A site that mixes exposed backbone, small hydrophobic patches and charges of both signs asks a binder to replace water with a different kind of partner at every turn. UPF0102 protein CT2262 from Chlorobaculum tepidum posed this problem to an antibody Fv. All structures and effects on binding here were computed from modelled interfaces, not measured.

Target: MNAPQWLGAEGEKIAARHLAAKGYRIVARNYRFHRNEIDIIAFDGEALCFIEVKTRASLGKGHPAESVTRSKQKEIARAAAGYLASLDDPWITCRFDVIAVLALSIDERSIRKYEIEHIKAAFMVGDKG

Starting Fv: VH: EVQLVQSGAEVKKPGESLKISCKGSGYSSTSYFFGWVRQMPGKGLEWMGYINLLRGYARYSEKFKVQVTISADKSISTAYLQWSSLKASDTAMYYCARELVSENFVNPMAVWGQGTLVTVSS VL: DIVMTQTPLSLSVTPGQPASISCRSSQSLLLGSSLYNLHWYLQKPGQSPQLLIYEASNRFSGVPDRFSGSGSGTDFTLKISRVEAEDVGVYYCMQIHGQRYTFGQGTKVEIK

Modelled complex:
Amino acid sequence: MNAPQWLGAEGEKIAARHLAAKGYRIVARNYRFHRNEIDIIAFDGEALCFIEVKTRASLGKGHPAESVTRSKQKEIARAAAGYLASLDDPWITCRFDVIAVLALSIDERSIRKYEIEHIKAAFMVGDKG
Amino acid sequence: EVQLVQSGAEVKKPGESLKISCKGSGYSSTSYFFGWVRQMPGKGLEWMGYINLLRGYARYSEKFKVQVTISADKSISTAYLQWSSLKASDTAMYYCARELVSENFVNPMAVWGQGTLVTVSS
Amino acid sequence: DIVMTQTPLSLSVTPGQPASISCRSSQSLLLGSSLYNLHWYLQKPGQSPQLLIYEASNRFSGVPDRFSGSGSGTDFTLKISRVEAEDVGVYYCMQIHGQRYTFGQGTKVEIK
């Protein structure tokens, strides 16, 4: 197991806990459709959010969330289409978000202190939305 | 300790309105979701919808979305189920249930009210 | 919507014998990482439903270990290793997909 994998998994749990505390309904985590993945799928009220979680270890630094690459955006869009096809609701408002988790303090395999930034509607994918 | 207490049994006539309640008490760490479930006499359980008390959003099963209104009063931790015009076919037991969040953020309906029997007859 | 089908719909069991109830969904209930949004409930006579098994295989607090859940994809099973008189009632599977919930038809378990 590599340090990046455990760090990413810890960051995703932090993000999920943050969303739940804000009253989001998490409906899937680590959702796969073919070769494409989405870290968290959750409802923000009526909006169905496809959420990419980015975790960084940057001791003593706070930075804005990084943008998602165009390639990753396409991957997320493909997986989102797969999830949407499983639902019987053609009028769902969709949103693509980024949650940045900045690990400020790490102990072994645990994030002790962190900052979290939730960027709603961080990018747009085809079909306007 | 988390508990749900529903309003008492109702005997109504067709065409009358009705609003029944489900009041939560005790602690629930992160779940804000109250669900409503119908059980017609001698039949199984049917999910009607839920409400998020924190956000005020309700969602409905397709079968019930035009038949009932689900609402809440967050200040008293109470969810409501409401009919504008009852039908004899609305005769049933109505349960509310509160979701509890698992370690995997899966939200089963874990805490159930005692049920409210609604009888609609002419 | 997802259709949930339970079999059998009725089951008569000699006390102390095992029982098995199947639940099938019209589409996969996989949430990711081998996690399934499938739950089992018991409604004893005259009572509200109570949660037995969540996430296909996890026993809820206070549920005896004679109850176990298993399955994946579209096929799920609830087993009672030794049925007791207090286990009578109607058993329901229930799925959650998106913001929608679906119960199976129920399986009535009786002691013969």

Numbering is sequential along each chain, and residues without a heavy-chain or light-chain label belong to the target. Initially, heavy-chain Phe33, Tyr50 and Glu99 and light-chain Tyr101 surrounded Arg25, offering packing, hydrogen bonds and a salt bridge.

The first candidate combined heavy-chain Ser29Phe and Tyr32Phe with light-chain Leu31Pro. The serine had no stable contact, the tyrosine lay against Gly23, and the leucine grazed Val27, Ala28, Arg29 and Tyr31. It ranked level with the start and was set aside. Heavy-chain Phe29 found no partner, heavy-chain Phe32 met Ala21, and the proline rested on Ala28 and Tyr31.

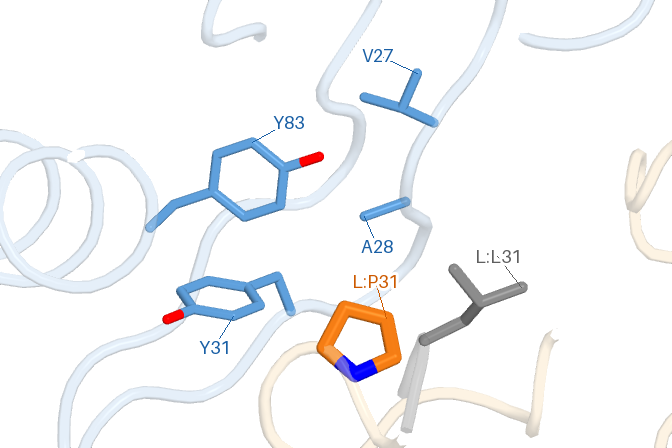
Light-chain Leu31Pro (old side chain gray, new orange) beside target Val27, Ala28, Tyr31 and Tyr83 (blue). In every panel, a dashed line is a polar contact in that particular model; the text goes by what most predictions agree on, which may be fewer bonds.

Light-chain Leu31Pro was also tried with heavy-chain Asn104Asp and light-chain Gln99Arg, where the asparagine had brushed Arg29 and the glutamine had leaned on Phe43. The ranking hardly moved, so the start stayed. In a shifted pose, the aspartate skimmed Lys13, the proline reached target Phe33 and Gly82, and the arginine added a salt bridge to Glu46. Packing lost elsewhere may have offset these gains.

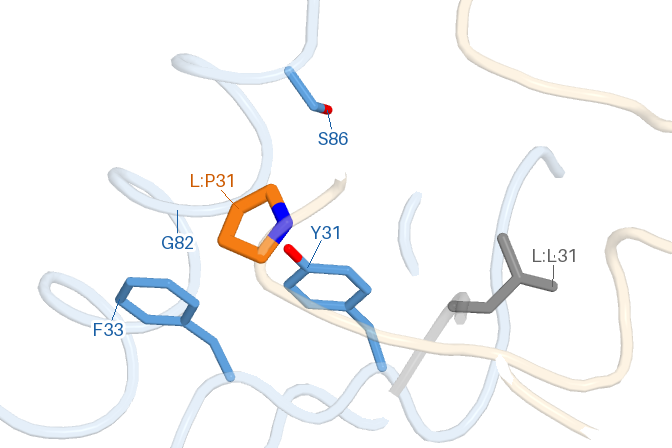
Light-chain Leu31Pro near target Tyr31, Phe33 and Gly82, with the old binder overlaid on the new pose.

Heavy-chain Arg55Asn, at a CDR-H2 residue salt-bridged to Asp44, ranked lower. The short, neutral asparagine only grazed Gly23. Losing the ion pair was the likely cost, which a new one between heavy-chain Arg59 and Glu46 apparently did not repay.

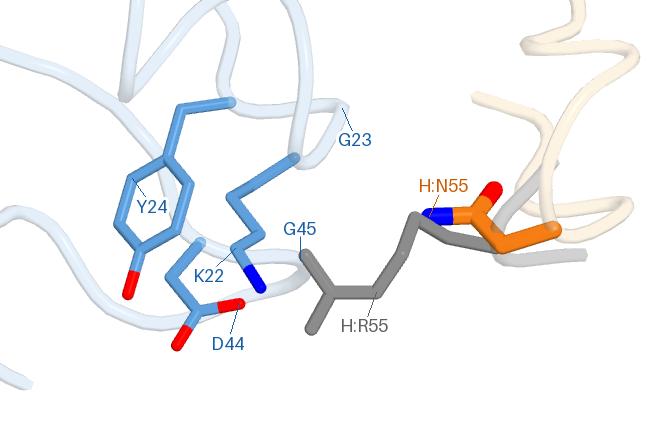
Heavy-chain Arg55Asn with target Gly23 and Asp44.

Next came heavy-chain Phe105Trp with light-chain Gly98Tyr and Gln99Val. The phenylalanine had nestled among Ala16, Arg17, Ile26 and Arg29, the glycine had lain loosely near Phe43, Tyr83 and Leu87, and the glutamine had touched Phe43. The modelled interface deteriorated sharply. The tyrosine gained hydrophobic contacts and the valine retained Phe43, but the tryptophan held only Ile26 and Arg29, and light-chain His97 lost its bond to the Ser86 backbone. Added bulk may have unseated the loops, though no single replacement could be blamed.

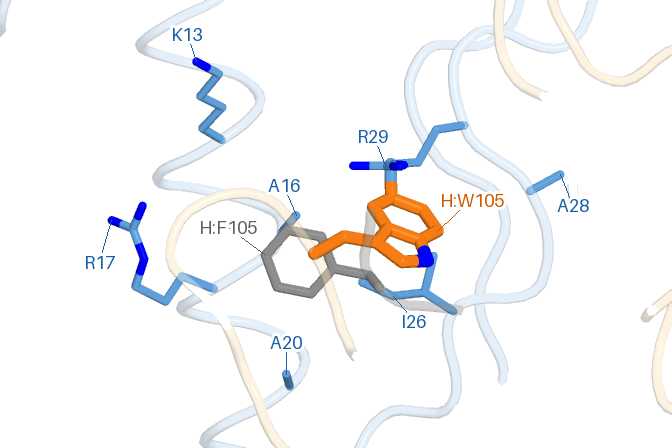
Heavy-chain Phe105Trp among target Ala16, Arg17, Ile26 and Arg29.

Another candidate joined heavy-chain Ala58Thr to light-chain Leu31Val and Arg100Lys. The alanine had no lasting contact, the leucine sat loosely by the Val27 to Arg29 strand, and the arginine skimmed Asp88. It was superior by the score and became the best design so far. The valine packed against Ala28 and formed a backbone-to-backbone hydrogen bond with Arg29, while contacts at the other two positions were unchanged. A compact, β-branched residue plausibly suited pairing with a strand, but it was not tested alone.

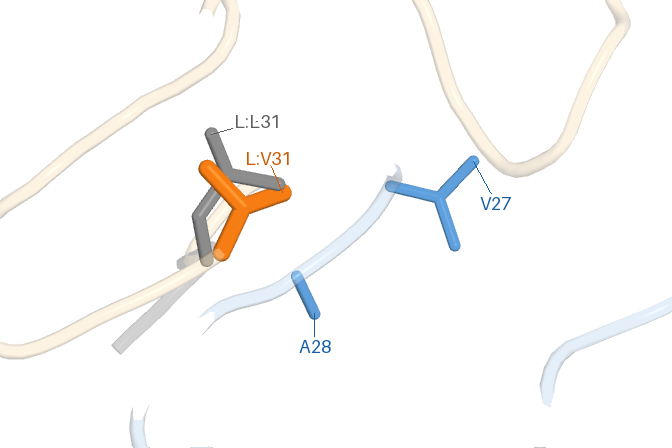
Light-chain Leu31Val beside target Val27 and Ala28.

On that background, heavy-chain Asn104Trp replaced the CDR-H3 residue that brushed Arg29. It ranked far lower. The tryptophan engaged Glu12, Lys13 and Arg29, but heavy-chain Phe105 left Ala16, Arg17 and Ile26. The indole seemed to win its contacts by displacing its neighbour.

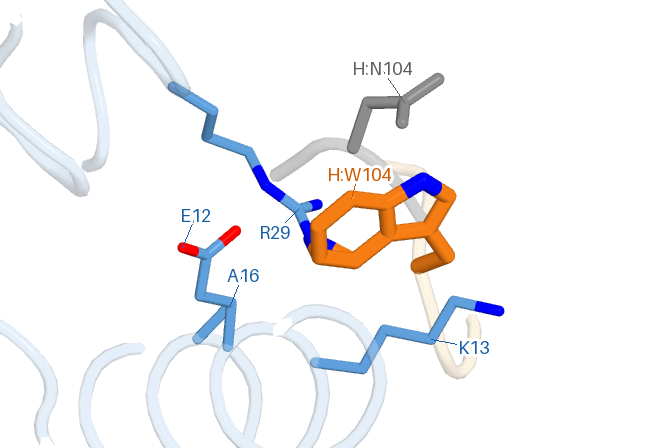
Heavy-chain Asn104Trp near target Glu12, Lys13 and Arg29, with the old binder overlaid on the new pose.

Light-chain Val31Trp revisited the residue holding Ala28 and the Arg29 backbone. The candidate scored about the same, and valine stayed. Tryptophan spread over Ile26, Val27 and Ala28 without the hydrogen bond, suggesting an even trade of backbone pairing for buried surface.

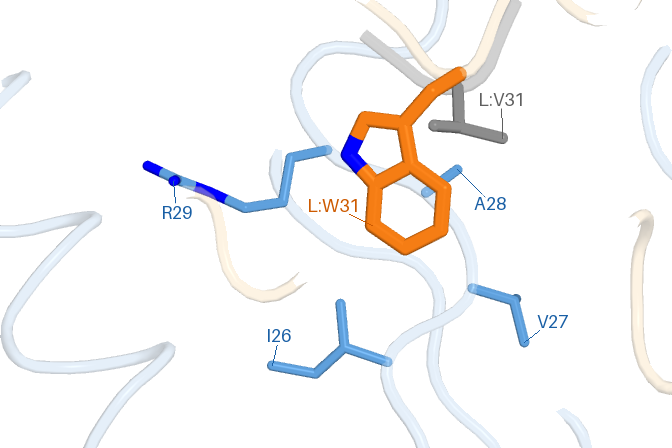
Light-chain Val31Trp along target Ile26 to Arg29.

Heavy-chain Tyr57Asn exchanged a ring lying on Gly45 for a small amide. It was predicted to be neutral and was not kept. The asparagine only skirted Gly45 and Glu46, but heavy-chain Arg59 bonded to the Gly45 backbone, perhaps compensating.

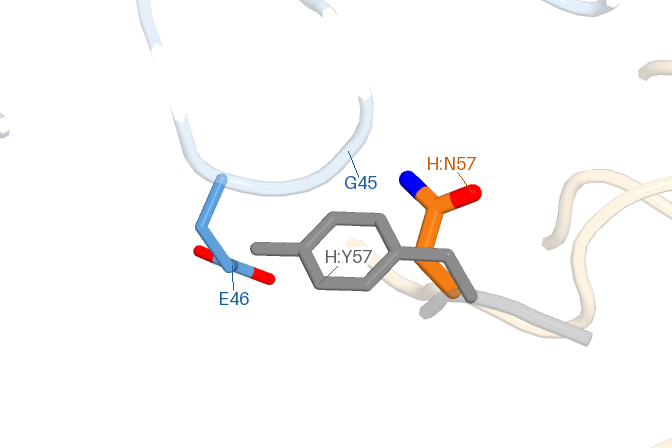
Heavy-chain Tyr57Asn beside target Gly45 and Glu46.

Light-chain Gln27Ser shortened a side chain hydrogen-bonded to the Ser86 backbone. The ranking held steady, and glutamine remained. Serine made no stable contact, so that bond was probably worth little, as is common where water can substitute.

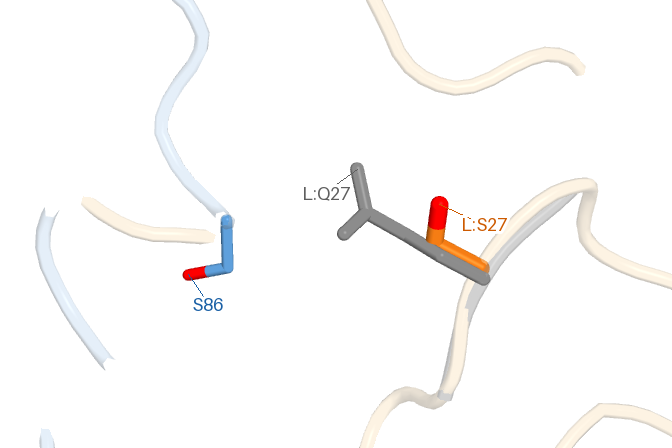
Light-chain Gln27Ser near target Ser86.

Heavy-chain Phe33Glu arrived with light-chain His97Phe and Tyr101Gln. The original phenylalanine and tyrosine had both engaged Arg25, while the histidine had hydrogen-bonded to Ser86 and rested against Leu87. This candidate was far inferior by the score, and could not be placed reliably on the target. Stripping rings from around Arg25 and polar atoms from beside Ser86 may have undermined both regions.

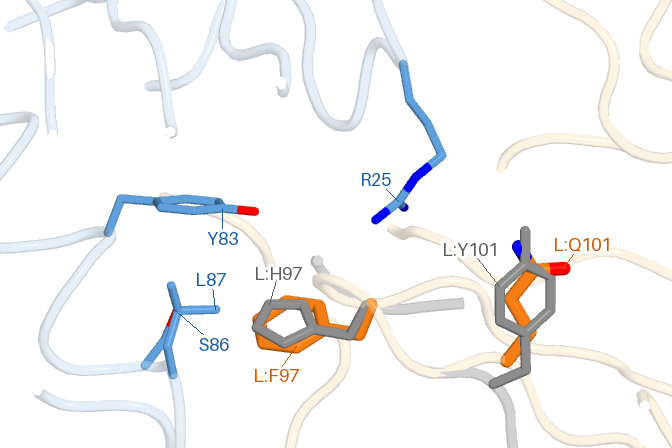
Light-chain His97Phe and Tyr101Gln with target Arg25, Ser86 and Leu87.

Heavy-chain Arg55Glu and Tyr57Lys, with light-chain Gln99Glu, altered the charges at residues contacting Asp44, Gly45 and Phe43, respectively. The set ranked much lower and gave no trustworthy binding geometry. Repulsion between the new carboxylates and Asp44 or Glu46 was a plausible cause.

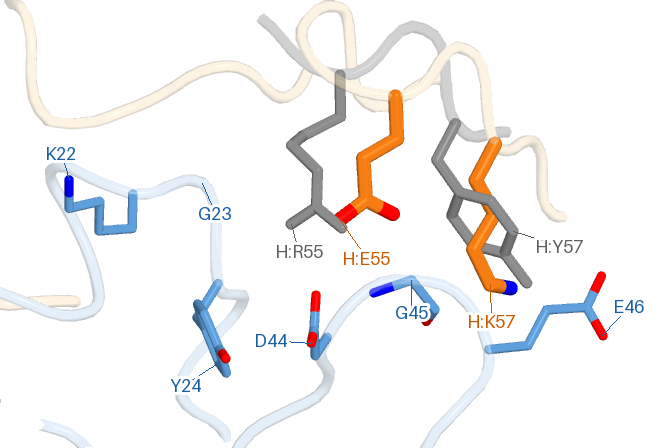
Heavy-chain Arg55Glu and Tyr57Lys with target Asp44, Gly45 and Glu46.

Heavy-chain Phe33Trp enlarged a ring packed against Arg25, and was expected to hurt binding. Tryptophan kept that contact, but heavy-chain Asn52 lost its bond to the Gly23 backbone and heavy-chain Phe105 lost Arg29. The larger ring probably nudged the adjacent loops.

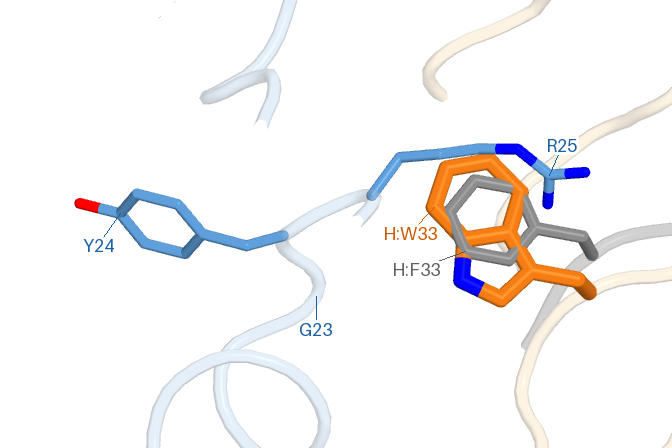
Heavy-chain Phe33Trp beside target Gly23, Tyr24 and Arg25.

Heavy-chain Val101Leu lengthened a CDR-H3 residue with no consistent target contact. The modelled interface improved, and the replacement was carried forward. Leucine just reached Ala20, while light-chain Val31 lost its packing against Ala28. These contacts did not readily explain the gain.

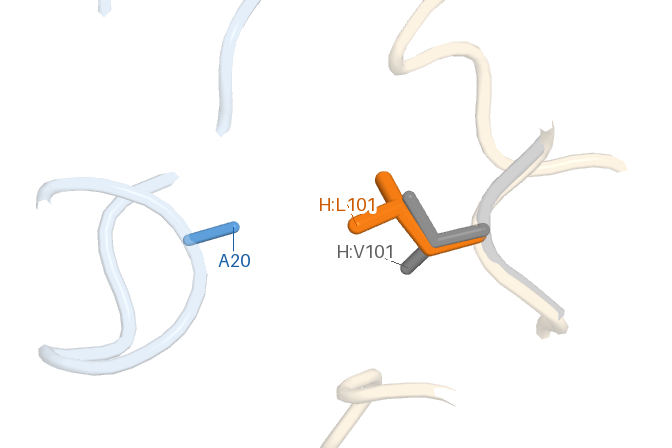
Heavy-chain Val101Leu near target Ala20.

Heavy-chain Glu103Pro and Asn107Tyr were then combined with light-chain Gln99Arg. The glutamate had no steady partner, the asparagine grazed Arg25, and the glutamine now lay against Arg25 and Phe43. The candidate ranked far below the best design so far, with no dependable pose. Since the arginine had been tolerated in an earlier combination, distortion of CDR-H3 seemed the likelier cause.

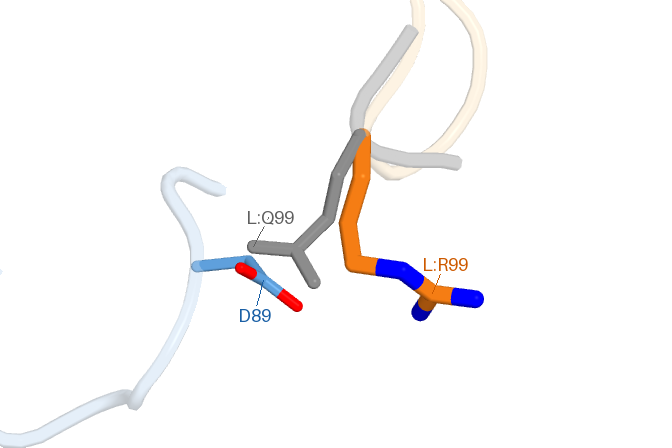
Light-chain Gln99Arg near target Asp89, with the old binder overlaid on the new pose.

Light-chain Ser33Pro changed a CDR-L1 residue in glancing contact with Arg29. It ranked slightly higher and was kept. Proline settled against Asn30, and its ring may also have steadied the loop beside the target strand.

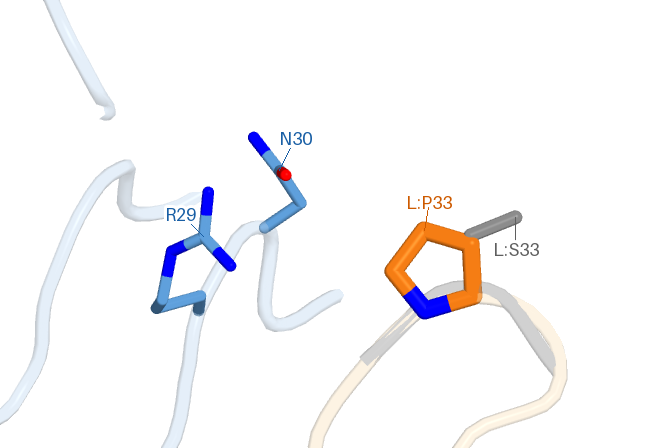
Light-chain Ser33Pro beside target Arg29 and Asn30.

Heavy-chain Asn107Leu put a hydrocarbon in place of an amide that lightly touched Arg25 and Ile26. The modelled interface deteriorated greatly. Leucine found no stable contact, heavy-chain Tyr50 stopped packing against Arg25, and heavy-chain Phe105 left Ala16 and Arg17. The asparagine probably supported the shape of CDR-H3, which would also fit the result for the combination containing tyrosine here.

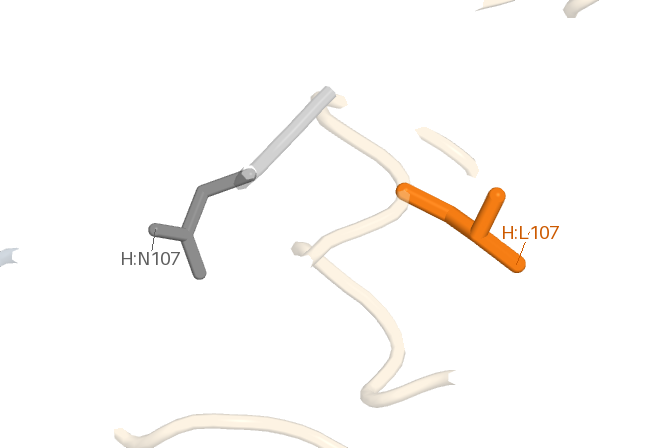
Heavy-chain Asn107Leu, with the old binder overlaid on the new pose and no target residue close enough to draw.

Light-chain Gln99Leu replaced the glutamine lying against Arg25 and Phe43. It was about equal by the score and was not adopted. Leucine kept both partners, suggesting that packing mattered more here than the amide.

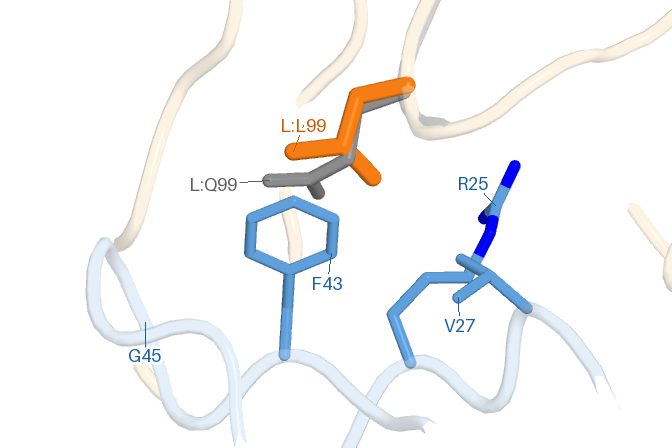
Light-chain Gln99Leu with target Arg25, Val27 and Phe43.

The best design overall carried heavy-chain Ala58Thr and Val101Leu with light-chain Leu31Val, Ser33Pro and Arg100Lys. It ranked far above the start, and its interface was predicted with confidence.

Final Fv: VH: EVQLVQSGAEVKKPGESLKISCKGSGYSSTSYFFGWVRQMPGKGLEWMGYINLLRGYTRYSEKFKVQVTISADKSISTAYLQWSSLKASDTAMYYCARELLSENFVNPMAVWGQGTLVTVSS VL: DIVMTQTPLSLSVTPGQPASISCRSSQSLLVGPSLYNLHWYLQKPGQSPQLLIYEASNRFSGVPDRFSGSGSGTDFTLKISRVEAEDVGVYYCMQIHGQKYTFGQGTKVEIK

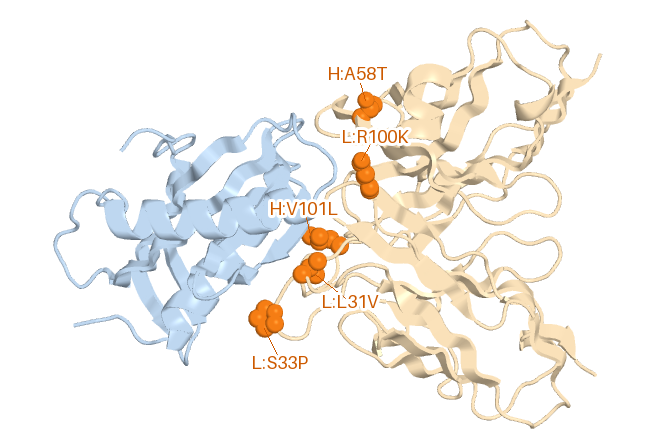
The final complex, with the target pale blue, the binder pale orange and side chains that differ from the start as orange spheres.

Taken together, the predictions favored enclosing Arg25 with aromatic rings and a carboxylate, supplied by heavy-chain Phe33, Tyr50 and Glu99 and light-chain Tyr101. Around this centre they favored a long cation at heavy-chain 55 for Asp44, phenylalanine at heavy-chain 105 between helix and strand, and a hydrogen-bonding ring at light-chain 97 for Ser86, although the last two were changed only in combinations. Light-chain Val31 and Pro33 suited the stretch from Ala28 to Asn30, and heavy-chain Leu101 and Asn107 were preferred despite scant contact. Light-chain 27 and 99 and heavy-chain 57 allowed some variation. The predictions argued against tryptophan at heavy-chain 33 or 104, leucine at heavy-chain 107 and, less certainly, acids facing Asp44 and Glu46. New contacts tended not to pay when they disturbed the packing already in place.